# Editing a minibinder against a bacterial deaminase

Target, a bacterial deaminase or one domain of it: MQTKQVLKNLGAILNEAGSSSSQVVKTTIYLDSMADFAIVNEIYAEFFGDHKPARATVAVKALPKDALVEIDAIAVVV

Starting minibinder, 79 residues: SRAERRAARLRRIAERIARRMGVPVELVLGRDSATIRLPDGEPIAVLEEVGDRIYLREWLGAFPLDADAPPSRIRLRAE

In silico complex, binder last:
């Protein structure tokens, strides 16, 4: 499932930078369809736990490479 | 110098991230930033120093990460 892979990739980059999911301050979620919002949100909430970055979620006409979801993030590293 | 130490820190962090990529990437170094780009020029991550903090912005998506991939191609540029 793409959402789990996107967040797994985010976690790996945060770890390499010496950061963590608790240091993410903003996310932007791009969806192929708002029909996926509930499922994406469930996985997103599990990843961040009690931490709640500022979040925007939008549906877009298309994503690159026929992706169904993209999650961009801004995090504090140091 | 202080600026050189800051640039070295950004480079080290960016190189660690780039090493996890499963494809060649370009690393572009600025005075207060380090950008990791795909070969076609699309950025996938930026480290930026603002004040005394370093921020990471990323657009990685579902792109594969693989520590066992061949060494990433790194092209250094001063901005």
């Amino acid at each position: 499932m793409q959402t789990k892979q996107v967040l797994k990739n985010l976690g790996a980059i945060l770890n390499e930078a010496g950061s963590s999911s608790s240091q993410v301050v903003k996310t932007t979620i791009y969806l192929d369809s708002m029909a996926d919002f509930a499922i994406v949100n469930e996985i997103y909430a599990e990843f961040f736990g009690d931490h709640k970055p500022a979040r925007a979620t939008v549906a877009v006409k298309a994503l690159p490479k026929d992706a169904l979801v993209e999650i961009d993030a801004i995090a504090v590293v140091v | 110098s202080r600026a050189e130490r800051r640039a070295a820190r950004l480079r080290r962090i960016a190189e660690r991230i780039a090493r996890r990529m499963g494809v060649p990437v370009e690393l572009v170094l600025g005075r207060d930033s380090a950008t990791i780009r795909l070969p076609d020029g699309e950025p996938i991550a930026v480290l930026e120093e603002v004040g005394d903090r370093i921020y990471l912005r990323e657009w990685l998506g579902a792109f594969p990460l693989d520590a066992d991939a061949p060494p990433s191609r790194i092209r250094l540029r001063a901005e």

The site paired an exposed target strand with a neighboring helix. The binder's fourth strand ran alongside it, with Ile54, Leu56 and Glu58 forming backbone hydrogen bonds to target Val77, Ala75 and Ala73. The binder's first helix covered target Ile13, Glu16 and Ala17, while the loop after its fourth strand reached target Asn9.

Each trial edited the parent sequence, meaning the best design so far. All structures and binding effects were computed rather than measured, so they may be mistaken.

## Trial 1

With p.Ile17Arg and p.Tyr55Val, the design was predicted to bind much more weakly. Binder helix residue Ile17 had rested against target Ile13, and strand residue Tyr55 against target Val76. The variant could not be placed reliably, but adding charge at one nonpolar contact and shrinking another may have undermined both.

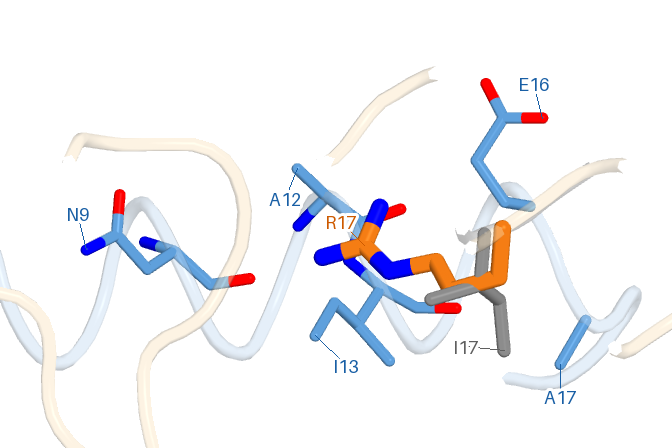
The p.Ile17Arg edit overlaid on the parent pose near target Ile13 and Glu16, with the old side chain gray, the new one orange and target residues blue. In every panel, a dashed line is a polar contact in that particular model; the text follows the consensus of the predictions, so the two can differ.

## Trial 2

The strand edits p.Arg53Met and p.Ile54Pro gave far weaker predicted binding and no dependable pose. Binder Arg53 had only grazed the target, whereas Ile54 had paired with target Val77. Proline lacks a backbone amide hydrogen and could have disrupted that pairing.

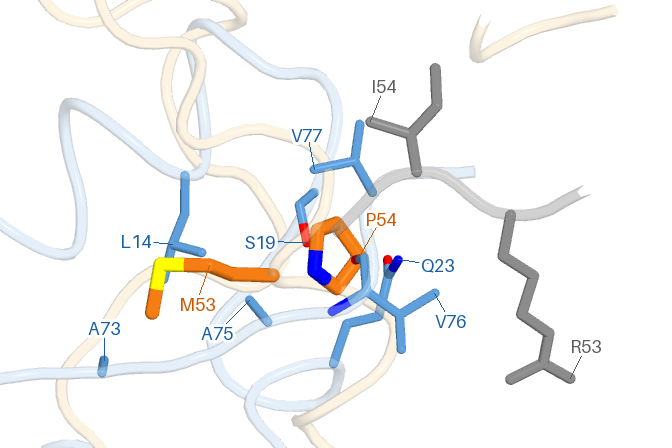
The p.Ile54Pro and p.Arg53Met edits overlaid on the parent pose near target Val76 and Val77.

## Trial 3

Combining p.Leu56Trp and p.Trp59Tyr sharply weakened predicted binding. In the binder strand, Leu56 had touched target Ile13, and Trp59 had lain against target Asp72. The new arrangement was uncertain, though tryptophan may have been too bulky for the leucine's place.

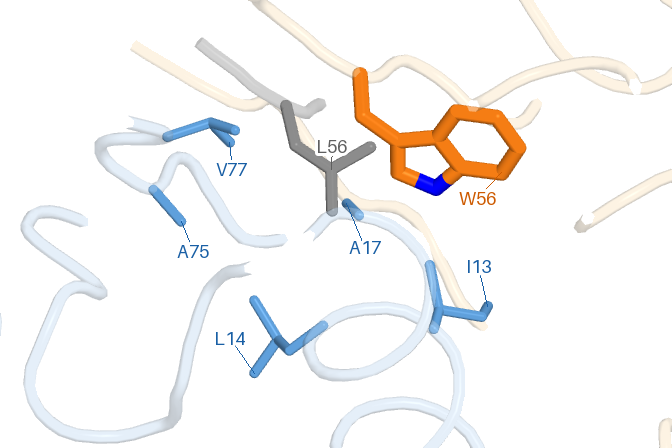
The p.Leu56Trp edit beside target Ile13, Leu14 and Ala75.

## Trial 4

A variant carrying p.Glu58Lys, p.Gly61Pro and p.Leu65Asp was predicted to bind far more weakly. Binder Glu58 had contacted target Leu10 and Ala73, while the binder's Gly61 backbone and Leu65 side chain both met target Asn9. No reliable pose emerged; a constrained proline and a new charge might have upset the loop.

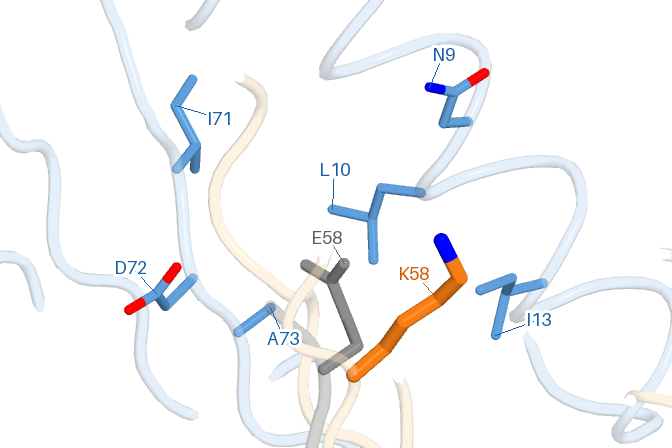
The p.Glu58Lys edit overlaid on the parent pose near target Leu10 and Ala73.

## Trial 5

After p.Trp59His and p.Ala62Pro, the design was predicted to bind more tightly and became the parent sequence. Binder His59 kept the tryptophan's contact with target Asp72 and added a hydrogen bond, suiting that acidic neighbor. In the loop, where alanine had hardly reached the surface, Pro62 settled against target Gln2, Val6 and Ala67.

Proline may also have steadied its neighbors, since binder Phe63 and Pro64 gained contacts with target Lys65 and Gln5. The salt bridge from binder Arg20 to target Glu16 was lost. Either edit could have driven the improvement.

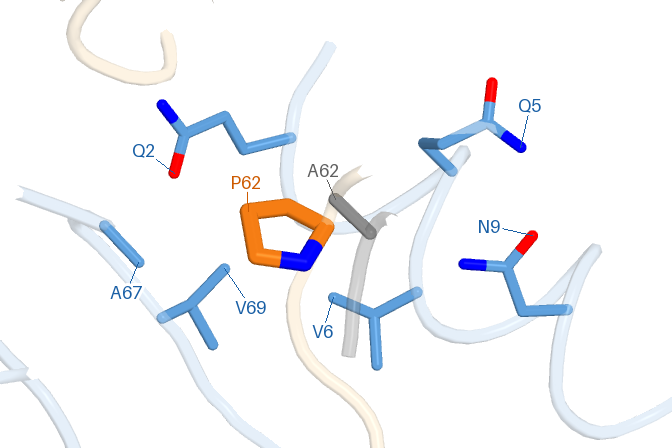
The p.Ala62Pro edit beside target Gln2, Val6 and Ala67.

## Trial 6

Predicted binding was about the same with p.Leu47Val and p.Phe63Leu, so the parent sequence stayed. Binder position 47, in the third strand, lost a marginal contact with target Val77. Binder Leu63 gave up the ring's packing against target Lys65 and Ala67 but kept the backbone hydrogen bond to Asn9, suggesting that the ring was dispensable.

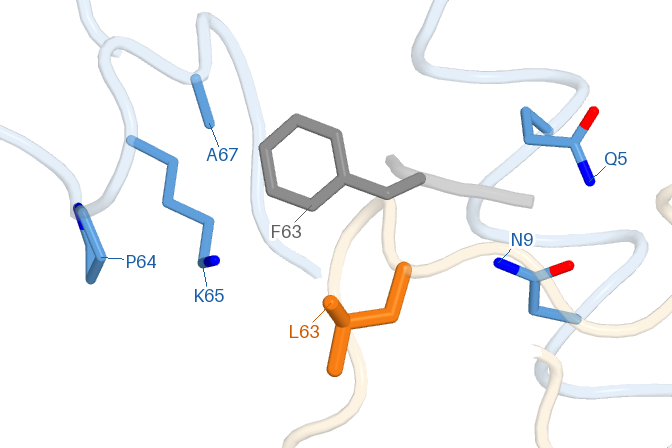
The p.Phe63Leu edit near target Asn9, Lys65 and Ala67.

## Trial 7

The pair p.Arg16Ile and p.Ile54Met weakened predicted binding. In the binder helix, isoleucine still touched target Glu16 but could not reproduce arginine's hydrogen bond to its backbone. Binder Met54 held on to target Val77 while losing the packing and backbone pairing with Val78. Either loss may have outweighed the polar contacts gained elsewhere.

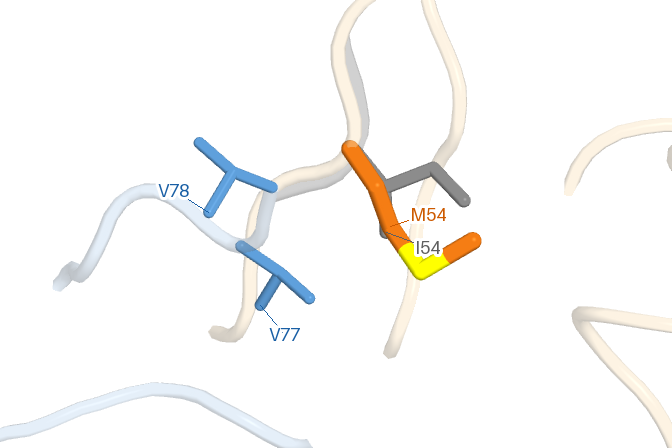
The p.Ile54Met edit beside target Val77 and Val78.

## Trial 8

With p.Glu58Asp, p.Leu65Gly and p.Leu76Arg, the binder was expected to bind more weakly. Its Asp58 retained strand pairing but brought a negative charge close to target Asp72, a likely repulsion. Glycine removed Leu65's contacts with target Asn9 and Ile13, and binder Phe63 lost its hydrogen bond to that asparagine. Binder position 76 had no stable contact before or after.

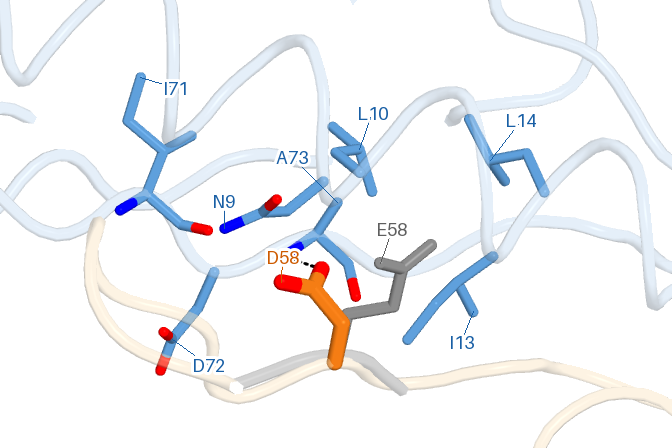
The p.Glu58Asp edit near target Leu10, Asp72 and Ala73.

## Trial 9

Together, p.Arg53Glu, p.Ile54Glu and p.Leu60Tyr made predicted binding much weaker and left the pose unresolved. Binder Arg53 had been peripheral, but Ile54 had lain against target Val77 and Val78, and Leu60 against target Asn9 and Ile13. Charge beside the valines or a large ring at position 60 could have been costly.

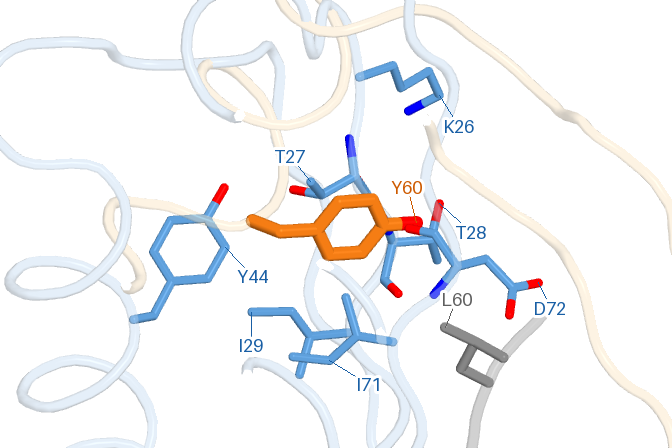
The p.Leu60Tyr edit overlaid on the parent pose near target Thr28, Ile71 and Asp72.

## Trial 10

The edits p.Ile54Thr and p.Leu60Ala yielded tighter predicted binding, and both were carried forward. Where leucine had touched target Asn9 and Ile13, binder Ala60 met target Leu10 and formed a new backbone hydrogen bond with Ile71. The smaller side chain plausibly let the strands approach and extend their pairing.

Binder Thr54, branched and well suited to a strand, kept its contacts with target Val77 but lost those with Val78, whose backbone now bonded to binder Arg9. The two edits' contributions could not be separated.

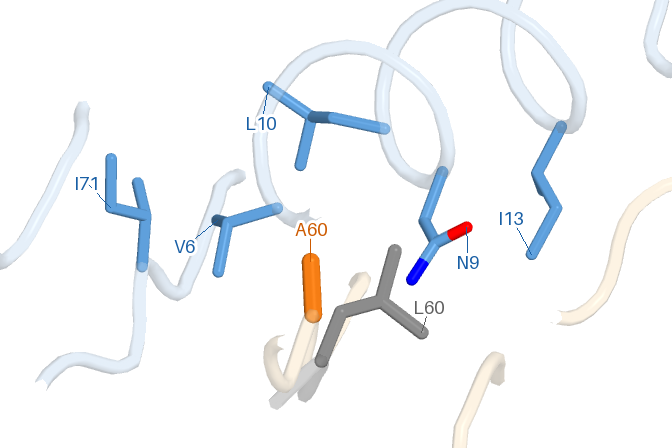
The p.Leu60Ala edit beside target Leu10 and Ile71.

## Trial 11

Introducing p.Leu56Phe, p.Pro64Met and p.Leu65Ala greatly weakened predicted binding. Binder Phe56 kept leucine's contacts and also reached target Ala17. The loop, however, largely let go of target Gln5 and Asn9, and binder Asp40 lost its salt bridge to target Lys65. The added packing apparently did not compensate for these losses.

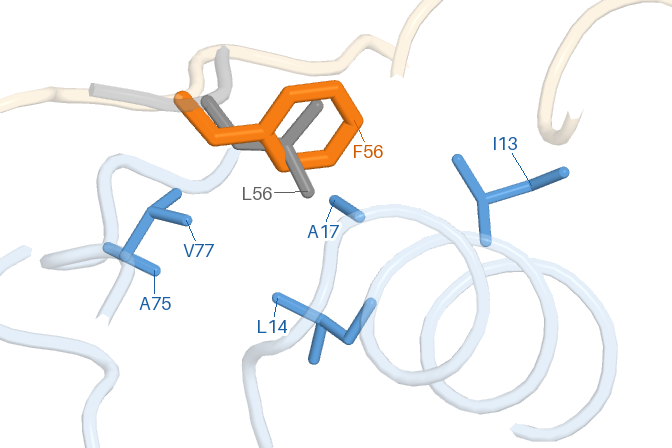
The p.Leu56Phe edit against target Ile13, Leu14 and Ala17.

## Trial 12

The design with p.Leu56Phe, p.Glu58Asp and p.Asp66Asn was predicted to bind far more weakly, and its placement was uncertain. Binder Leu56 and Glu58 had together covered target Leu10, Ile13 and Leu14, which a rigid ring and a shorter acid may have fitted poorly. Asparagine also removed the charge behind the salt bridge from binder loop residue Asp66 to target Lys8.

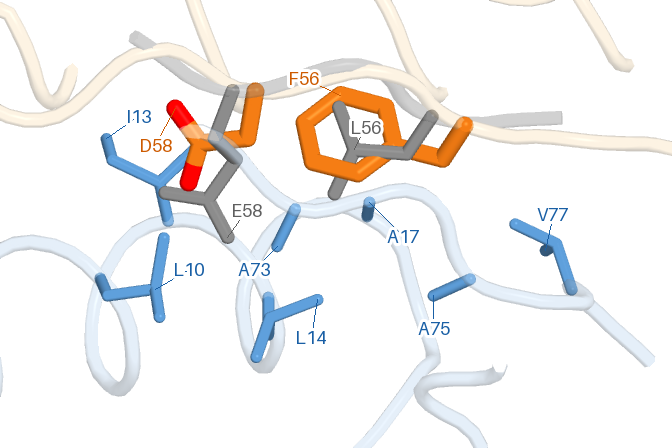
The p.Leu56Phe and p.Glu58Asp edits near target Leu10, Ile13 and Leu14.

## Trial 13

Carrying p.Glu42Met, p.Arg57Ile and p.Glu58Val, the variant was predicted to bind more tightly and became the parent sequence. Binder loop residue Glu42 had sat near target Glu70; methionine removed that pairing of like charges and touched target Pro64.

Binder Val58 preserved the contacts with target Leu10 and Ile13 and the backbone bond to Ala73, now without an acid beside nonpolar residues. Binder Ile57 only brushed target Ile74, which arginine had packed against. Removing poorly placed negative charges was a plausible explanation, though no edit was tested alone.

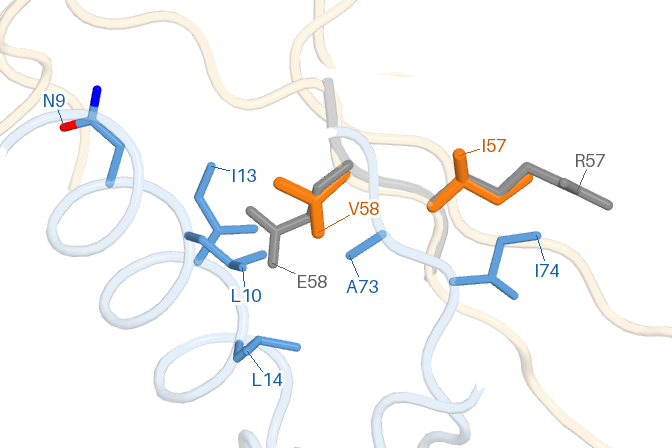
The p.Glu58Val and p.Arg57Ile edits near target Leu10, Ile13 and Ile74.

## Trial 14

Weaker predicted binding followed p.Leu38Lys, p.Ile44Glu and p.Ile57Arg. Binder Arg57 regained its contact with target Ile74, but loop residue Lys38 put a positive charge near target Lys65, which lost its salt bridge to binder Asp40. In the binder's third strand, Glu44 gave up a faint contact with target Ile13. The bridge from binder Arg20 to target Glu16 also vanished, so poorer charge matching may have been responsible.

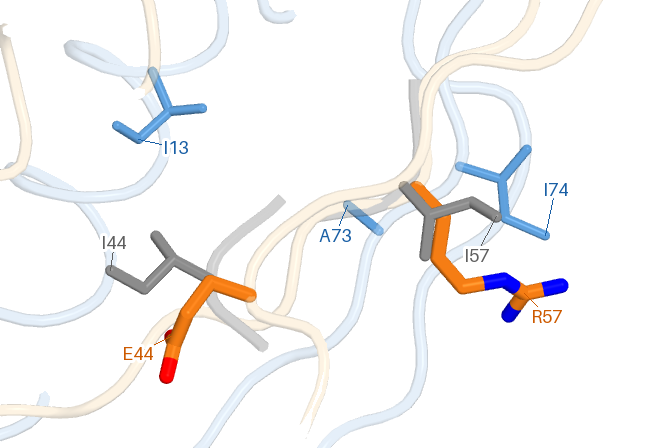
The p.Ile57Arg and p.Ile44Glu edits with target Ile13, Ala73 and Ile74.

## Trial 15

With p.Ile13Leu, p.Thr54Tyr and p.Ala60His, predicted binding fell steeply. Binder Leu13 and Tyr54 retained their predecessors' contacts with target Ala17 and Val77. Binder His60, however, lost the packing against target Val6 and Leu10 and the backbone bond to Ile71. Its ring was probably too large for the space alanine had occupied.

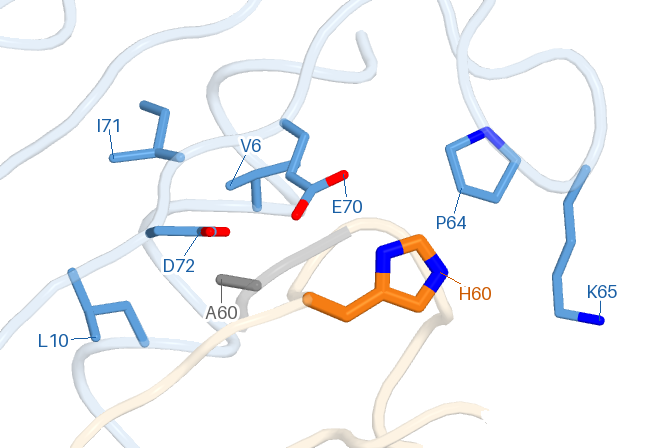
The p.Ala60His edit with target Val6, Leu10 and Ile71.

## Trial 16

A design bearing p.His59Arg, p.Gly61Asp and p.Pro62Ala was predicted to bind more weakly. Binder Arg59 exchanged the hydrogen bond to target Asp72 for a salt bridge to Glu70, while binder Asp61 kept the backbone bond to target Asn9. Binder Ala62 lost proline's contacts with target Val6 and Ala67, and binder Ala60 and Phe63 also lost packing, consistent with a less snug loop.

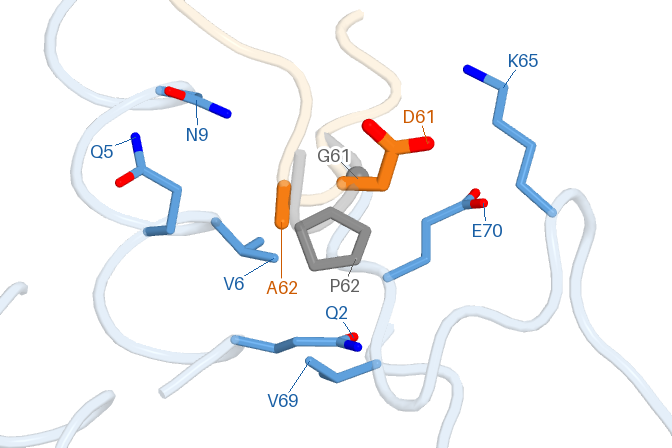
The p.Pro62Ala and p.Gly61Asp edits near target Gln2, Val6 and Asn9.

## Trial 17

The edits p.Gly51Asp and p.Phe63Met left predicted binding essentially unchanged and were not kept. Binder loop position 51 made no lasting contact in either form. Like leucine earlier, Met63 shed the contacts with target Lys65 and Ala67 while preserving the backbone bond to Asn9.

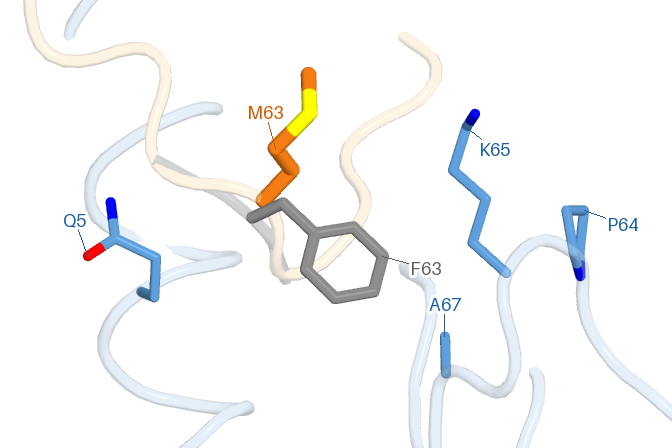
The p.Phe63Met edit near target Pro64, Lys65 and Ala67.

## Trial 18

Combining p.Ile17Phe, p.Thr54Ile and p.Phe63Tyr produced much weaker predicted binding. Binder Ile54 kept threonine's contacts, and Tyr63 traded packing against target Ala67 for a hydrogen bond to the backbone of target Pro64. Binder Phe17 lost touch with target Ala17, and binder Arg9 and Arg16 lost their hydrogen bonds to the target backbone. The larger ring may have displaced the binder helix.

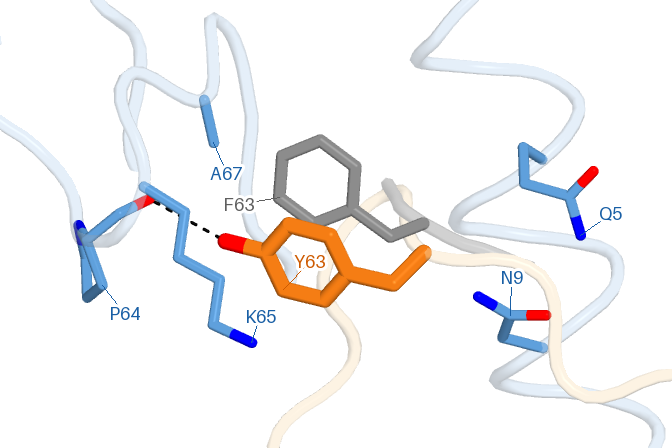
The p.Phe63Tyr edit beside target Asn9, Pro64 and Lys65.

## Trial 19

After p.Asp40Glu, p.Leu56Met and p.Ala60Gln, the design was predicted to bind far more weakly. Binder Glu40 failed to keep aspartate's salt bridge to target Lys65. Binder Met56 and Gln60 retained strand pairing and touched more of the target helix, although binder Ile17 lost contact with target Glu16 and Ala17. Longer side chains might have crowded the interface, but the contacts did not fully explain so large a drop.

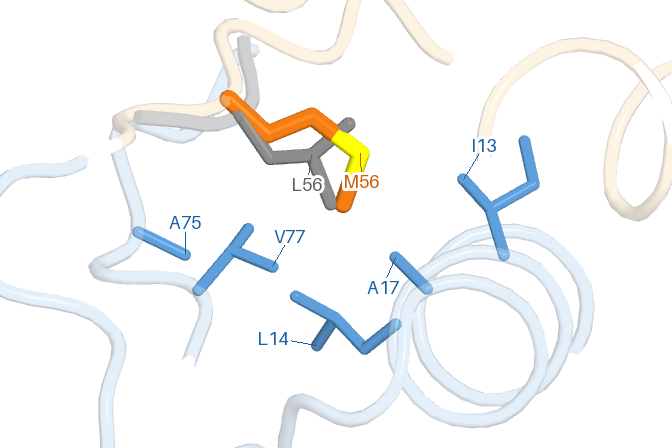
The p.Leu56Met edit against target Ile13, Leu14 and Ala17.

## What this target wants from a binder

The best design came from trial 13: SRAERRAARLRRIAERIARRMGVPVELVLGRDSATIRLPDGMPIAVLEEVGDRTYLIVHAGPFPLDADAPPSRIRLRAE

It carried p.Glu42Met, p.Ile54Thr, p.Arg57Ile, p.Glu58Val, p.Trp59His, p.Leu60Ala and p.Ala62Pro, and was predicted to bind much more tightly than the starting design, with a confidently modelled interface.

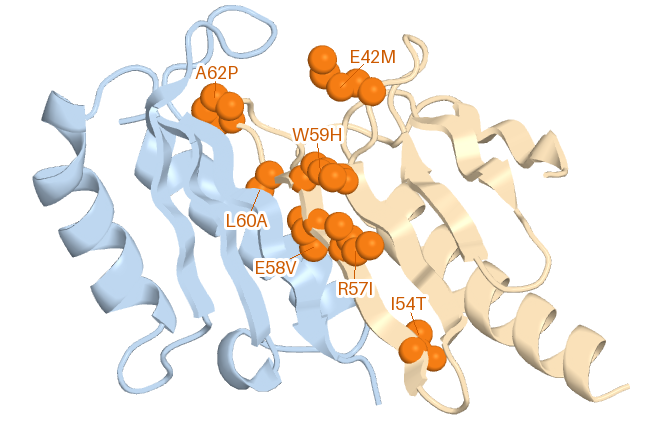
The whole final complex, with the target pale blue, the binder pale orange and side chains that differ from the start as orange spheres.

Because edits always came in groups, preferences at single positions remained inferences. Above all, the predictions favored a binder strand whose positions 54, 56, 58 and 60 paired with the backbones of target Val77, Ala75, Ala73 and Ile71. Threonine, leucine, valine and alanine filled those places in the best design, the last three presenting nonpolar side chains to the target helix. Histidine at binder position 59 offered target Asp72 a hydrogen bond.

Around that strand, the predictions favored binder Ile17 against target Ile13 and Ala17, binder Pro62 against target Val6 and Ala67, and a loop holding target Asn9 through its backbone and Leu65. Binder position 63 tolerated phenylalanine, leucine or methionine. At the rim, binder Arg20, Asp40 and Asp66 complemented target Glu16, Lys65 and Lys8, and uncharged Met42 replaced an acid near target Glu70.

The predictions disfavored designs that replaced binder Leu56 or Ile17, enlarged Ala60, shortened Leu65, put proline in the pairing strand, or brought like charges near target Asp72 or Lys65. They favored side chains compact enough to let the backbones pair, even over larger ones that touched more of the target.